# Side-chain changes in a nanobody against a bacterial DUF4258 protein

## The starting design

The starting design is a 114-residue nanobody (VHH) modelled against a bacterial DUF4258 domain-containing protein. The effects described here come from computed structures and remain plausible but untested predictions.

Target sequence: MKIKFSFHAIERIKERGIEKSIIFDAIASPDKMETSSVKSDRFLFKKIYFNLQHKRDHLLIIVCEKEEDVLKVITIIDTSKISKHF

Starting nanobody: QVQLVESGGGLVQAGGSLRLSCAASGSLAGIILMGWYRQAPGKQRELVAAINGRGITAYADSVKGRFTLSRDNAKNTVYLQMNSLKPEDTAVYYCNVFQSRDYWGQGTQVTVSS

Co-folded model of the target and the binder:
Amino acid sequence: MKIKFSFHAIERIKERGIEKSIIFDAIASPDKMETSSVKSDRFLFKKIYFNLQHKRDHLLIIVCEKEEDVLKVITIIDTSKISKHF
Amino acid sequence: QVQLVESGGGLVQAGGSLRLSCAASGSLAGIILMGWYRQAPGKQRELVAAINGRGITAYADSVKGRFTLSRDNAKNTVYLQMNSLKPEDTAVYYCNVFQSRDYWGQGTQVTVSS
């Protein structure tokens, strides 16, 4: 099984300074998983993690689309507003 | 290779319940997601519910609170408990396993009469 990143996701990861290892952990061990009513093969993997730079808990949301043989990371969302988005 | 065997479909009156089963066999290491999709005549196949290897579930909004997906890891089987069924739930239900690729069952018909 391969995980691929879209160009947009790569740019968001770079902008936010998020390690890919945290993204892989969020996919493998999410705190919550959701699906999109708009796009049937779209999955959201939600993980609360301690952000070392900001020294507080953040919610990481990994937006993926399931393709034939690939889980494609479309974008990521990293926010301190946990209760609003969990 | 993964083989999927579905069972449990049928005809039921609105408000009723059905339980679908999907037993997986073959090379089962590394399964990412298991679950159910459905396709009504003339519509695109849509996700109903998915469960990952750690038992975390996701549901389509149209079935939340009515359907429950569970997994028996010893039997490599997922179950979809469908309660409070509506005519809109009428479709062919397909078991799906996402591993090295998508694997699909043959489908089981669920028909909900008014």

Numbering is sequential along each chain and follows no antibody scheme.

The binder's CDR2 lies along target residues Ser29 to Glu34, using Arg54, Ile56 and Ala58. Binder Leu33, Leu47 and Ala50 gather around target Phe43. In CDR3, Phe98 rests against target Met1, Lys66 and Leu71. Target Lys66 also forms hydrogen bonds with binder Tyr37 and Asn96, and a salt bridge with binder Asp102.

Each variant is built from and compared with the incumbent, the best design up to that point. All changes are in the binder.

## Asn96 to Asp

Asn96 to Asp counts as a heavy loss for predicted binding. The CDR3 asparagine hydrogen-bonds to target Lys66, whereas the variant has no reliable placement. A carboxylate might seem to suit a lysine, and the contacts do not explain the result.

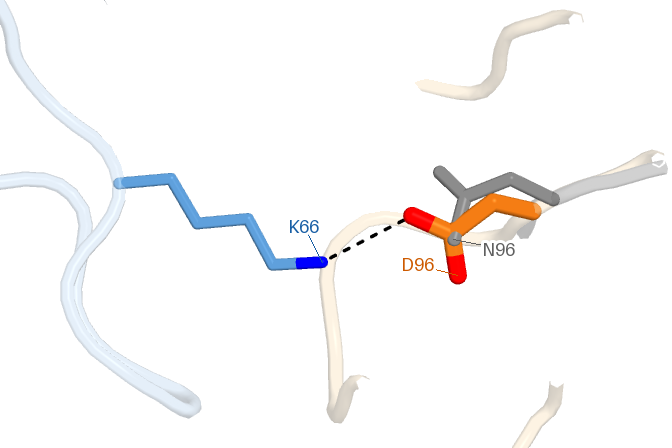
Asn96 to Asp near target Lys66, with the old side chain gray, the new one orange and target residues blue. In every panel, a dashed line is a polar contact in that particular model; some don't hold up in repeat predictions, and the text doesn't count them.

## Asn52 to Thr

Against the incumbent, Asn52 to Thr is predicted to give a better binder. The CDR2 asparagine only grazes target Ala28, Pro30 and Met33, while threonine packs against the latter two. Its methyl group probably suits these nonpolar neighbours. CDR3 also shifts from target Glu68 toward Asp69, which gains a salt bridge with binder Arg101. Thr52 is carried forward.

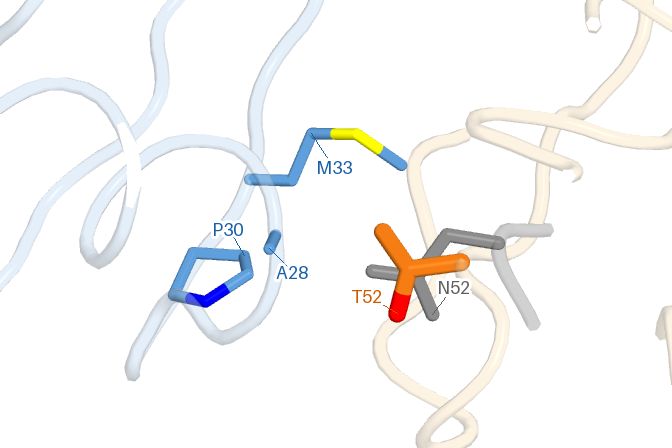
Asn52 to Thr with target Ala28, Pro30 and Met33.

## Leu33 to Ile and Thr57 to Val

With Leu33 to Ile and Thr57 to Val, predicted binding is tentatively reduced. Leucine in CDR1 reaches target Met33, Phe43 and Phe45, but isoleucine keeps only Phe45. Position 57 skims target Met33 either way, and binder Arg101 loses its salt bridge. Isoleucine's branching nearer the backbone may fit this patch poorly, although neither change is isolated.

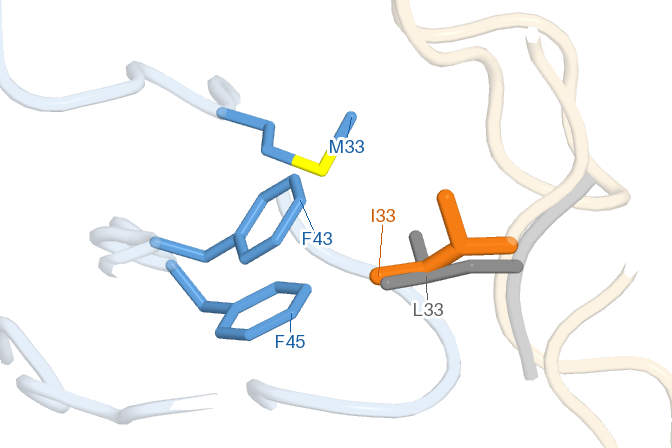
Leu33 to Ile with target Met33, Phe43 and Phe45.

## Asn96 to His and Phe98 to Arg

Asn96 to His with Phe98 to Arg rates as a loss for predicted binding. The binder adopts a different pose, in which His96 has no stable partner. Phe98 packs against target Lys66, Asp69, Val70 and Leu71. Arg98 instead pairs with target Asp31 and bonds to the Ile48 backbone, close to the like charge of Lys47. A charged group plausibly replaces the buried ring poorly, though His96 may contribute.

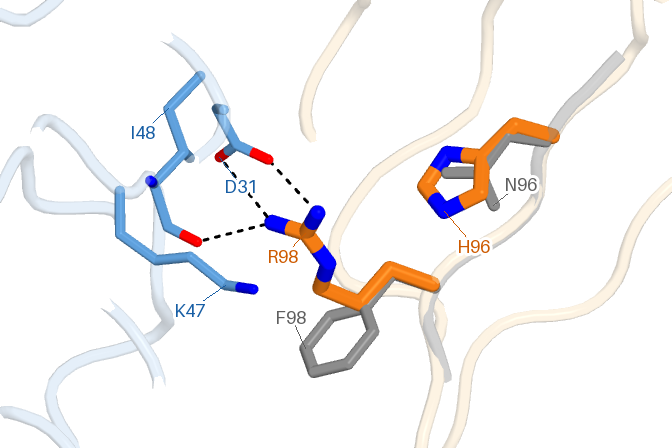
Phe98 to Arg and Asn96 to His with target Asp31, Lys47 and Ile48, the old binder laid onto the new pose.

## Asn96 to Pro and Asp102 to Gln

Asn96 to Pro with Asp102 to Gln is expected to leave a much poorer binder. Both positions lose their bonds to target Lys66, and Gln102 turns to target Glu68. Binder Phe98 also leaves target Asp69, Val70 and Leu71. The missing charge, proline's constraint on the backbone, or both could be responsible.

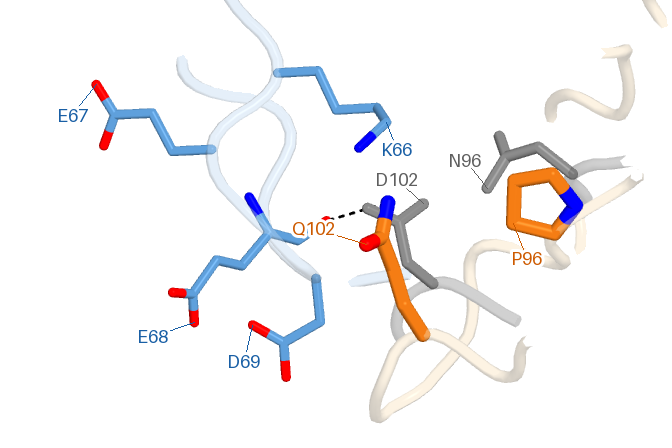
Asp102 to Gln and Asn96 to Pro with target Lys66 through Asp69.

## Arg54 to Lys and Ile56 to Gly

After Arg54 to Lys and Ile56 to Gly, modelled binding appears sharply reduced. Lysine keeps arginine's contact with target Ser29. Isoleucine covers target Pro30, Lys32 and Met33, whereas glycine only brushes Met33. Losing that side chain is the likelier cause, since it uncovers the surface and may loosen CDR2.

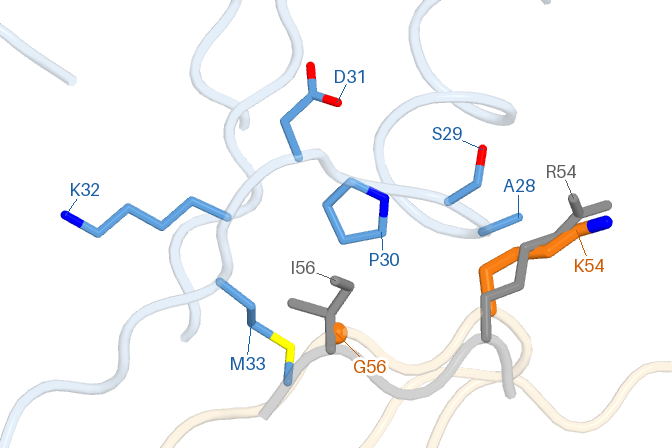
Ile56 to Gly and Arg54 to Lys with target Ala28 through Met33.

## Ile56 to Ser

Ile56 to Ser amounts to a loss for predicted binding. Serine adds a hydrogen bond to the backbone of target Pro30 but gives up the packing on Pro30, Lys32 and Met33. The polar bond apparently cannot make up for the lost nonpolar contact.

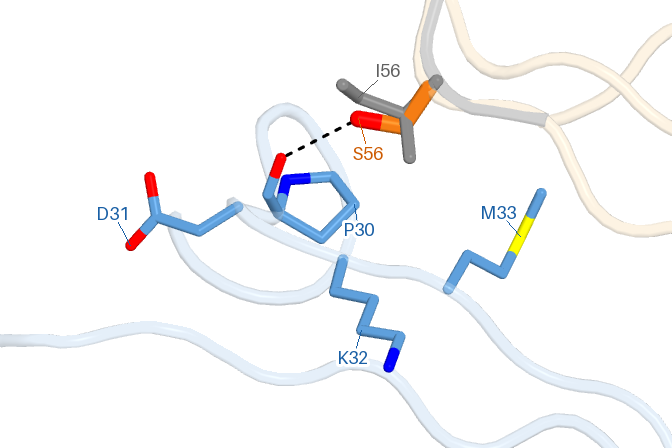
Ile56 to Ser with target Pro30 through Met33.

## Arg54 to Leu

Relative to the incumbent, Arg54 to Leu is predicted to bind far more weakly. Arginine lies against target Ser29, which leucine hardly reaches, and CDR3 loses its contacts with target Asp69. A long side chain with a charged tip may suit this polar edge better than a shorter hydrocarbon.

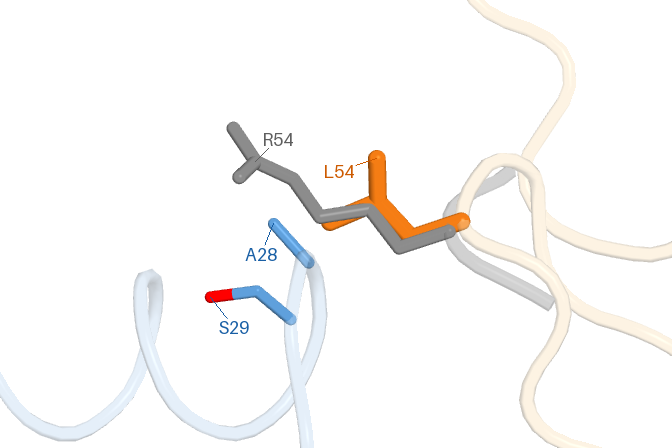
Arg54 to Leu with target Ala28 and Ser29.

## Asp102 to Lys

Following Asp102 to Lys, computed binding appears greatly reduced. The aspartate forms a salt bridge with target Lys66, while the variant finds no dependable pose. Reversing the charge probably turns attraction into repulsion.

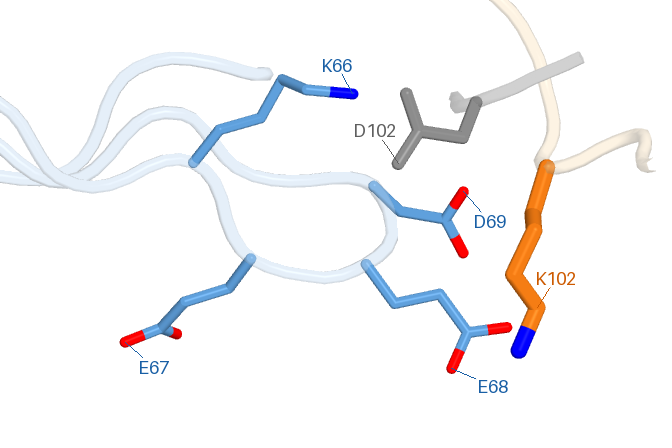
Asp102 to Lys with target Lys66 through Asp69, the variant laid onto the earlier design's pose.

## Ala58 to Ile and Ser100 to His

Ala58 to Ile with Ser100 to His registers as a severe loss for predicted binding. Alanine sits against target Met33 and Glu34, and serine lightly touches target Lys2 and Asp69. The variant cannot be placed with confidence. Crowding of the target strand by isoleucine is plausible, but the histidine is not excluded.

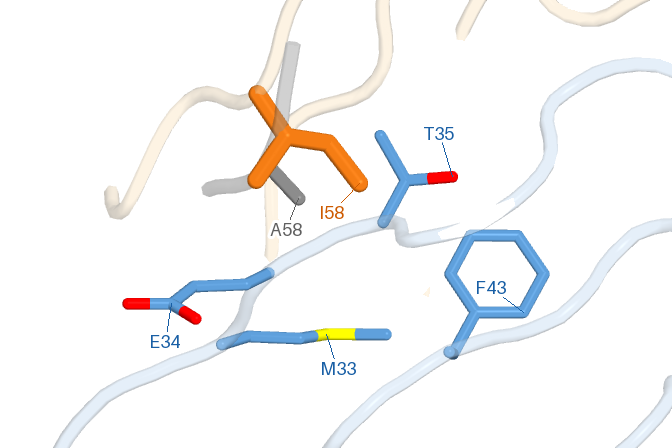
Ala58 to Ile with target Met33, Glu34, Thr35 and Phe43.

## Arg54 to Lys and Ile56 to Thr

Arg54 to Lys with Ile56 to Thr is predicted to outperform the incumbent. Lys54 stays on target Ser29. Thr56 keeps the packing on target Pro30, Lys32 and Met33 and adds a hydrogen bond to the Pro30 backbone, apparently combining the merits of isoleucine and serine.

This variant differs from the Lys54 and Gly56 variant only at position 56, so threonine accounts for the gap between them. Whether lysine improves on arginine is unresolved. Both changes are carried forward.

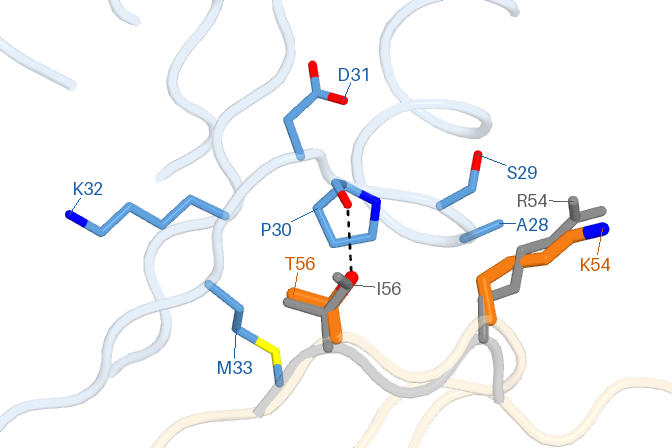
Ile56 to Thr and Arg54 to Lys with target Ala28 through Met33.

## Leu33 to Tyr and Thr52 to Phe

With Leu33 to Tyr and Thr52 to Phe, predicted binding appears to fall steeply. Both original residues pack against target Met33, with leucine also on Phe43 and Phe45 and threonine on Pro30. No credible pose emerges for the variant, suggesting that one or both rings are too large.

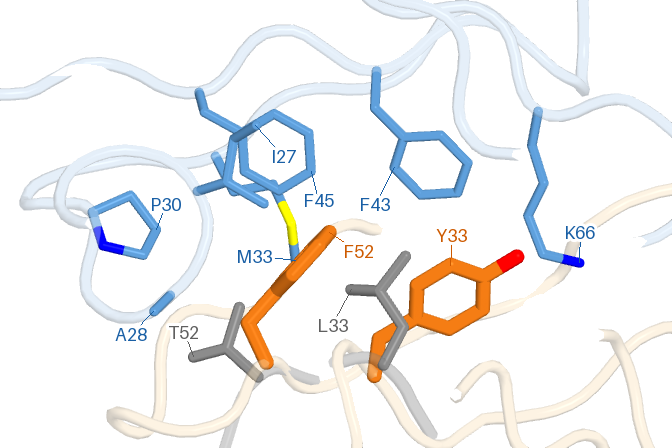
Thr52 to Phe and Leu33 to Tyr with target residues including Pro30, Met33, Phe43 and Phe45, the variant laid onto the earlier design's pose.

## Ala58 to His

Ala58 to His stands as a major loss for predicted binding. Alanine fits against target Met33, Glu34 and Thr35, and histidine alone is enough to leave the pose uncertain. The strand probably passes too close to admit a ring.

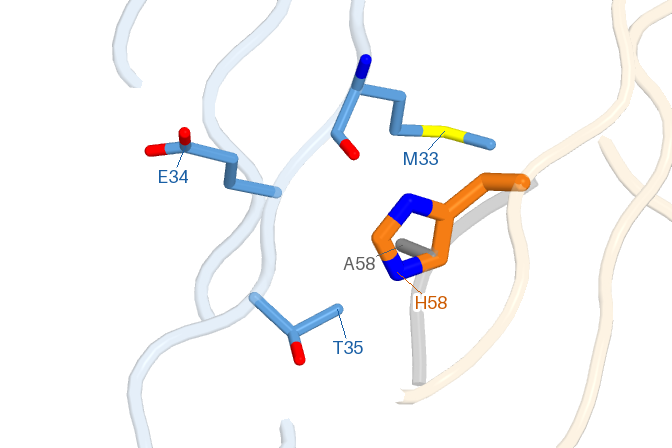
Ala58 to His with target Met33, Glu34 and Thr35.

## Ile51 to Met

Ile51 to Met is expected to leave binding about level with the incumbent. Either CDR2 residue only skims target Met33. Binder Asp102 loses a hydrogen bond to the backbone of target Asp69, at no evident cost. Ile51 stays.

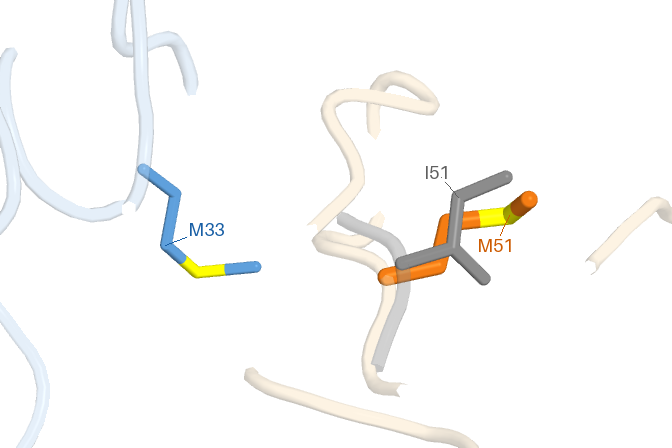
Ile51 to Met with target Met33.

## Ile51 to Thr

After Ile51 to Thr, modelled binding is tentatively unchanged. The smaller, polar residue has the same marginal contact with target Met33, suggesting that this side chain contributes little to the interface. Ile51 again stays.

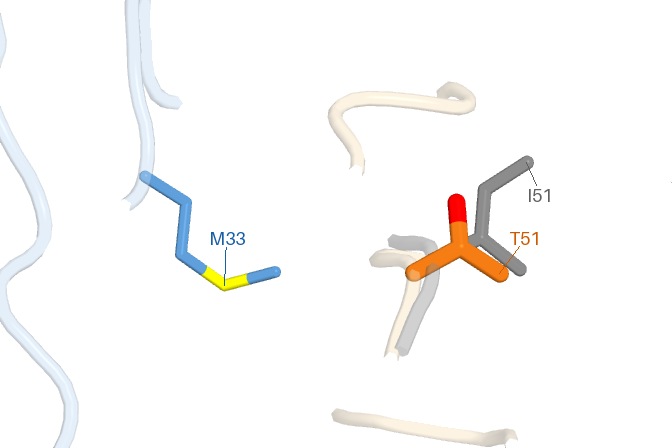
Ile51 to Thr with target Met33.

## Asn96 to Gln

Asn96 to Gln counts as a gain for predicted binding. Glutamine keeps a neutral amide on a longer arm, yet loses the hydrogen bond to target Lys66 and only grazes it. The contacts do not explain the gain, but they indicate that this bond is dispensable. Gln96 is carried forward.

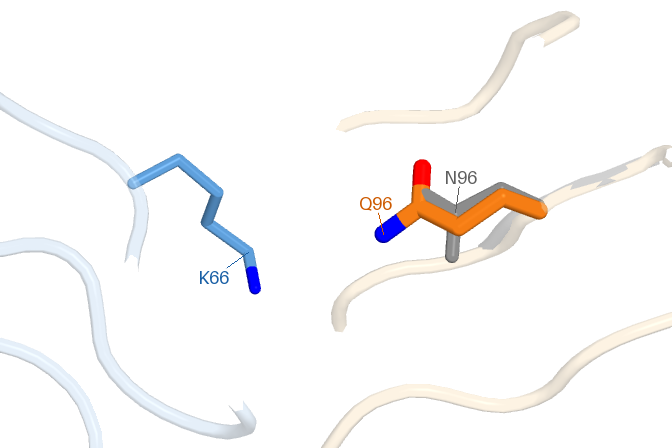
Asn96 to Gln with target Lys66.

## Arg101 to Leu and Asp102 to Thr

Against the incumbent, Arg101 to Leu with Asp102 to Thr is predicted to give a poorer binder. The salt bridges to target Asp69 and Lys66 both disappear. Thr102 hydrogen-bonds to target Glu68 and Asp69 and removes the like-charge approach to Asp69, while binder Gln96 bonds to target Lys66. These neutral bonds seem not to replace the charge pairs, whose separate contributions are unresolved.

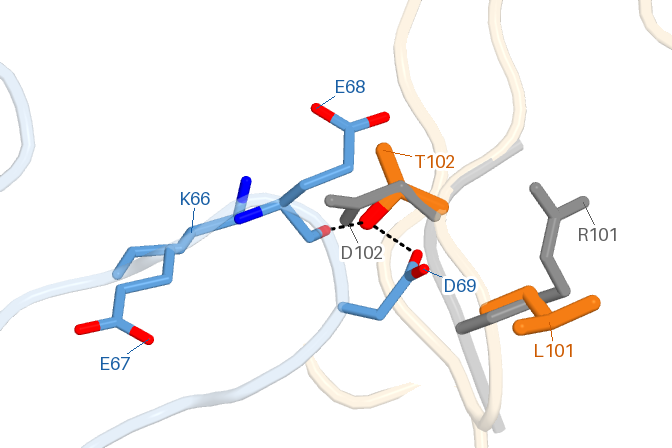
Asp102 to Thr and Arg101 to Leu with target Lys66 through Asp69.

## Ala58 to Phe

Following Ala58 to Phe, predicted binding appears drastically reduced. Alanine's close fit against target Met33, Glu34 and Thr35 gives way to an unreliable pose. Every larger residue tried here shares this result, which points to lack of space.

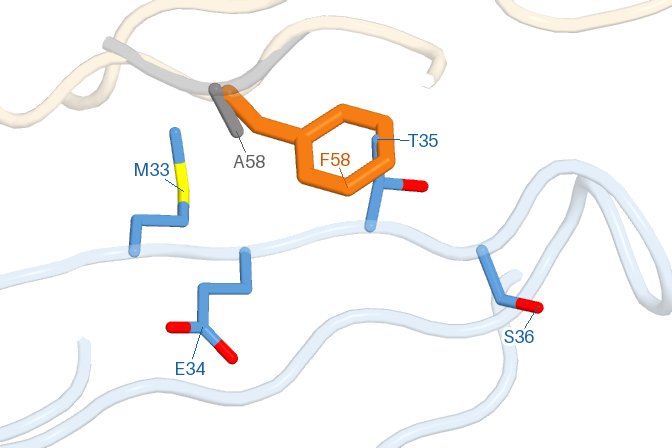
Ala58 to Phe with target Met33 through Ser36, the variant laid onto the earlier design's pose.

## The final design and the target's preferences

The best design carries Asn52 to Thr, Arg54 to Lys, Ile56 to Thr and Asn96 to Gln. Its interface is modelled with confidence, and it is predicted to bind far better than the starting design.

Final nanobody: QVQLVESGGGLVQAGGSLRLSCAASGSLAGIILMGWYRQAPGKQRELVAAITGKGTTAYADSVKGRFTLSRDNAKNTVYLQMNSLKPEDTAVYYCQVFQSRDYWGQGTQVTVSS

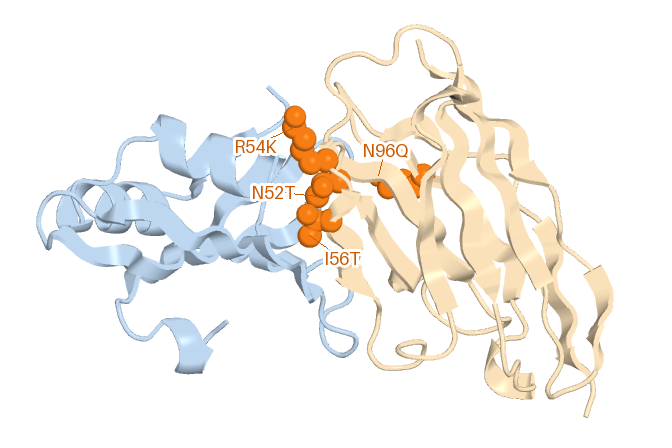
The final complex, with the target pale blue, the binder pale orange and side chains that differ from the start as orange spheres.

Around target Pro30 and Met33, the predictions favor compact side chains that still pack: threonine at binder positions 52 and 56, the latter also bonding to the target backbone. They favor long, basic lysine or arginine at binder position 54 beside target Ser29, and a small alanine at 58 against the strand. Binder Leu33, alongside the unvaried Leu47 and Ala50, covers the aromatic patch around target Phe43.

In CDR3, the predictions favor a neutral amide at 96, preferably glutamine, and Phe98 against target Val70 and Leu71. They also favor complementary charges, with binder Arg101 facing target Asp69 and binder Asp102 facing target Lys66.

Binder position 51 tolerates both substitutions tried. The predictions disfavor bulk at 58, serine or glycine at 56, leucine at 54, aspartate at 96 and a positive charge at 102. On the evidence of paired changes only, they also disfavor introducing rings at 33 and 52 and removing the CDR3 salt bridges.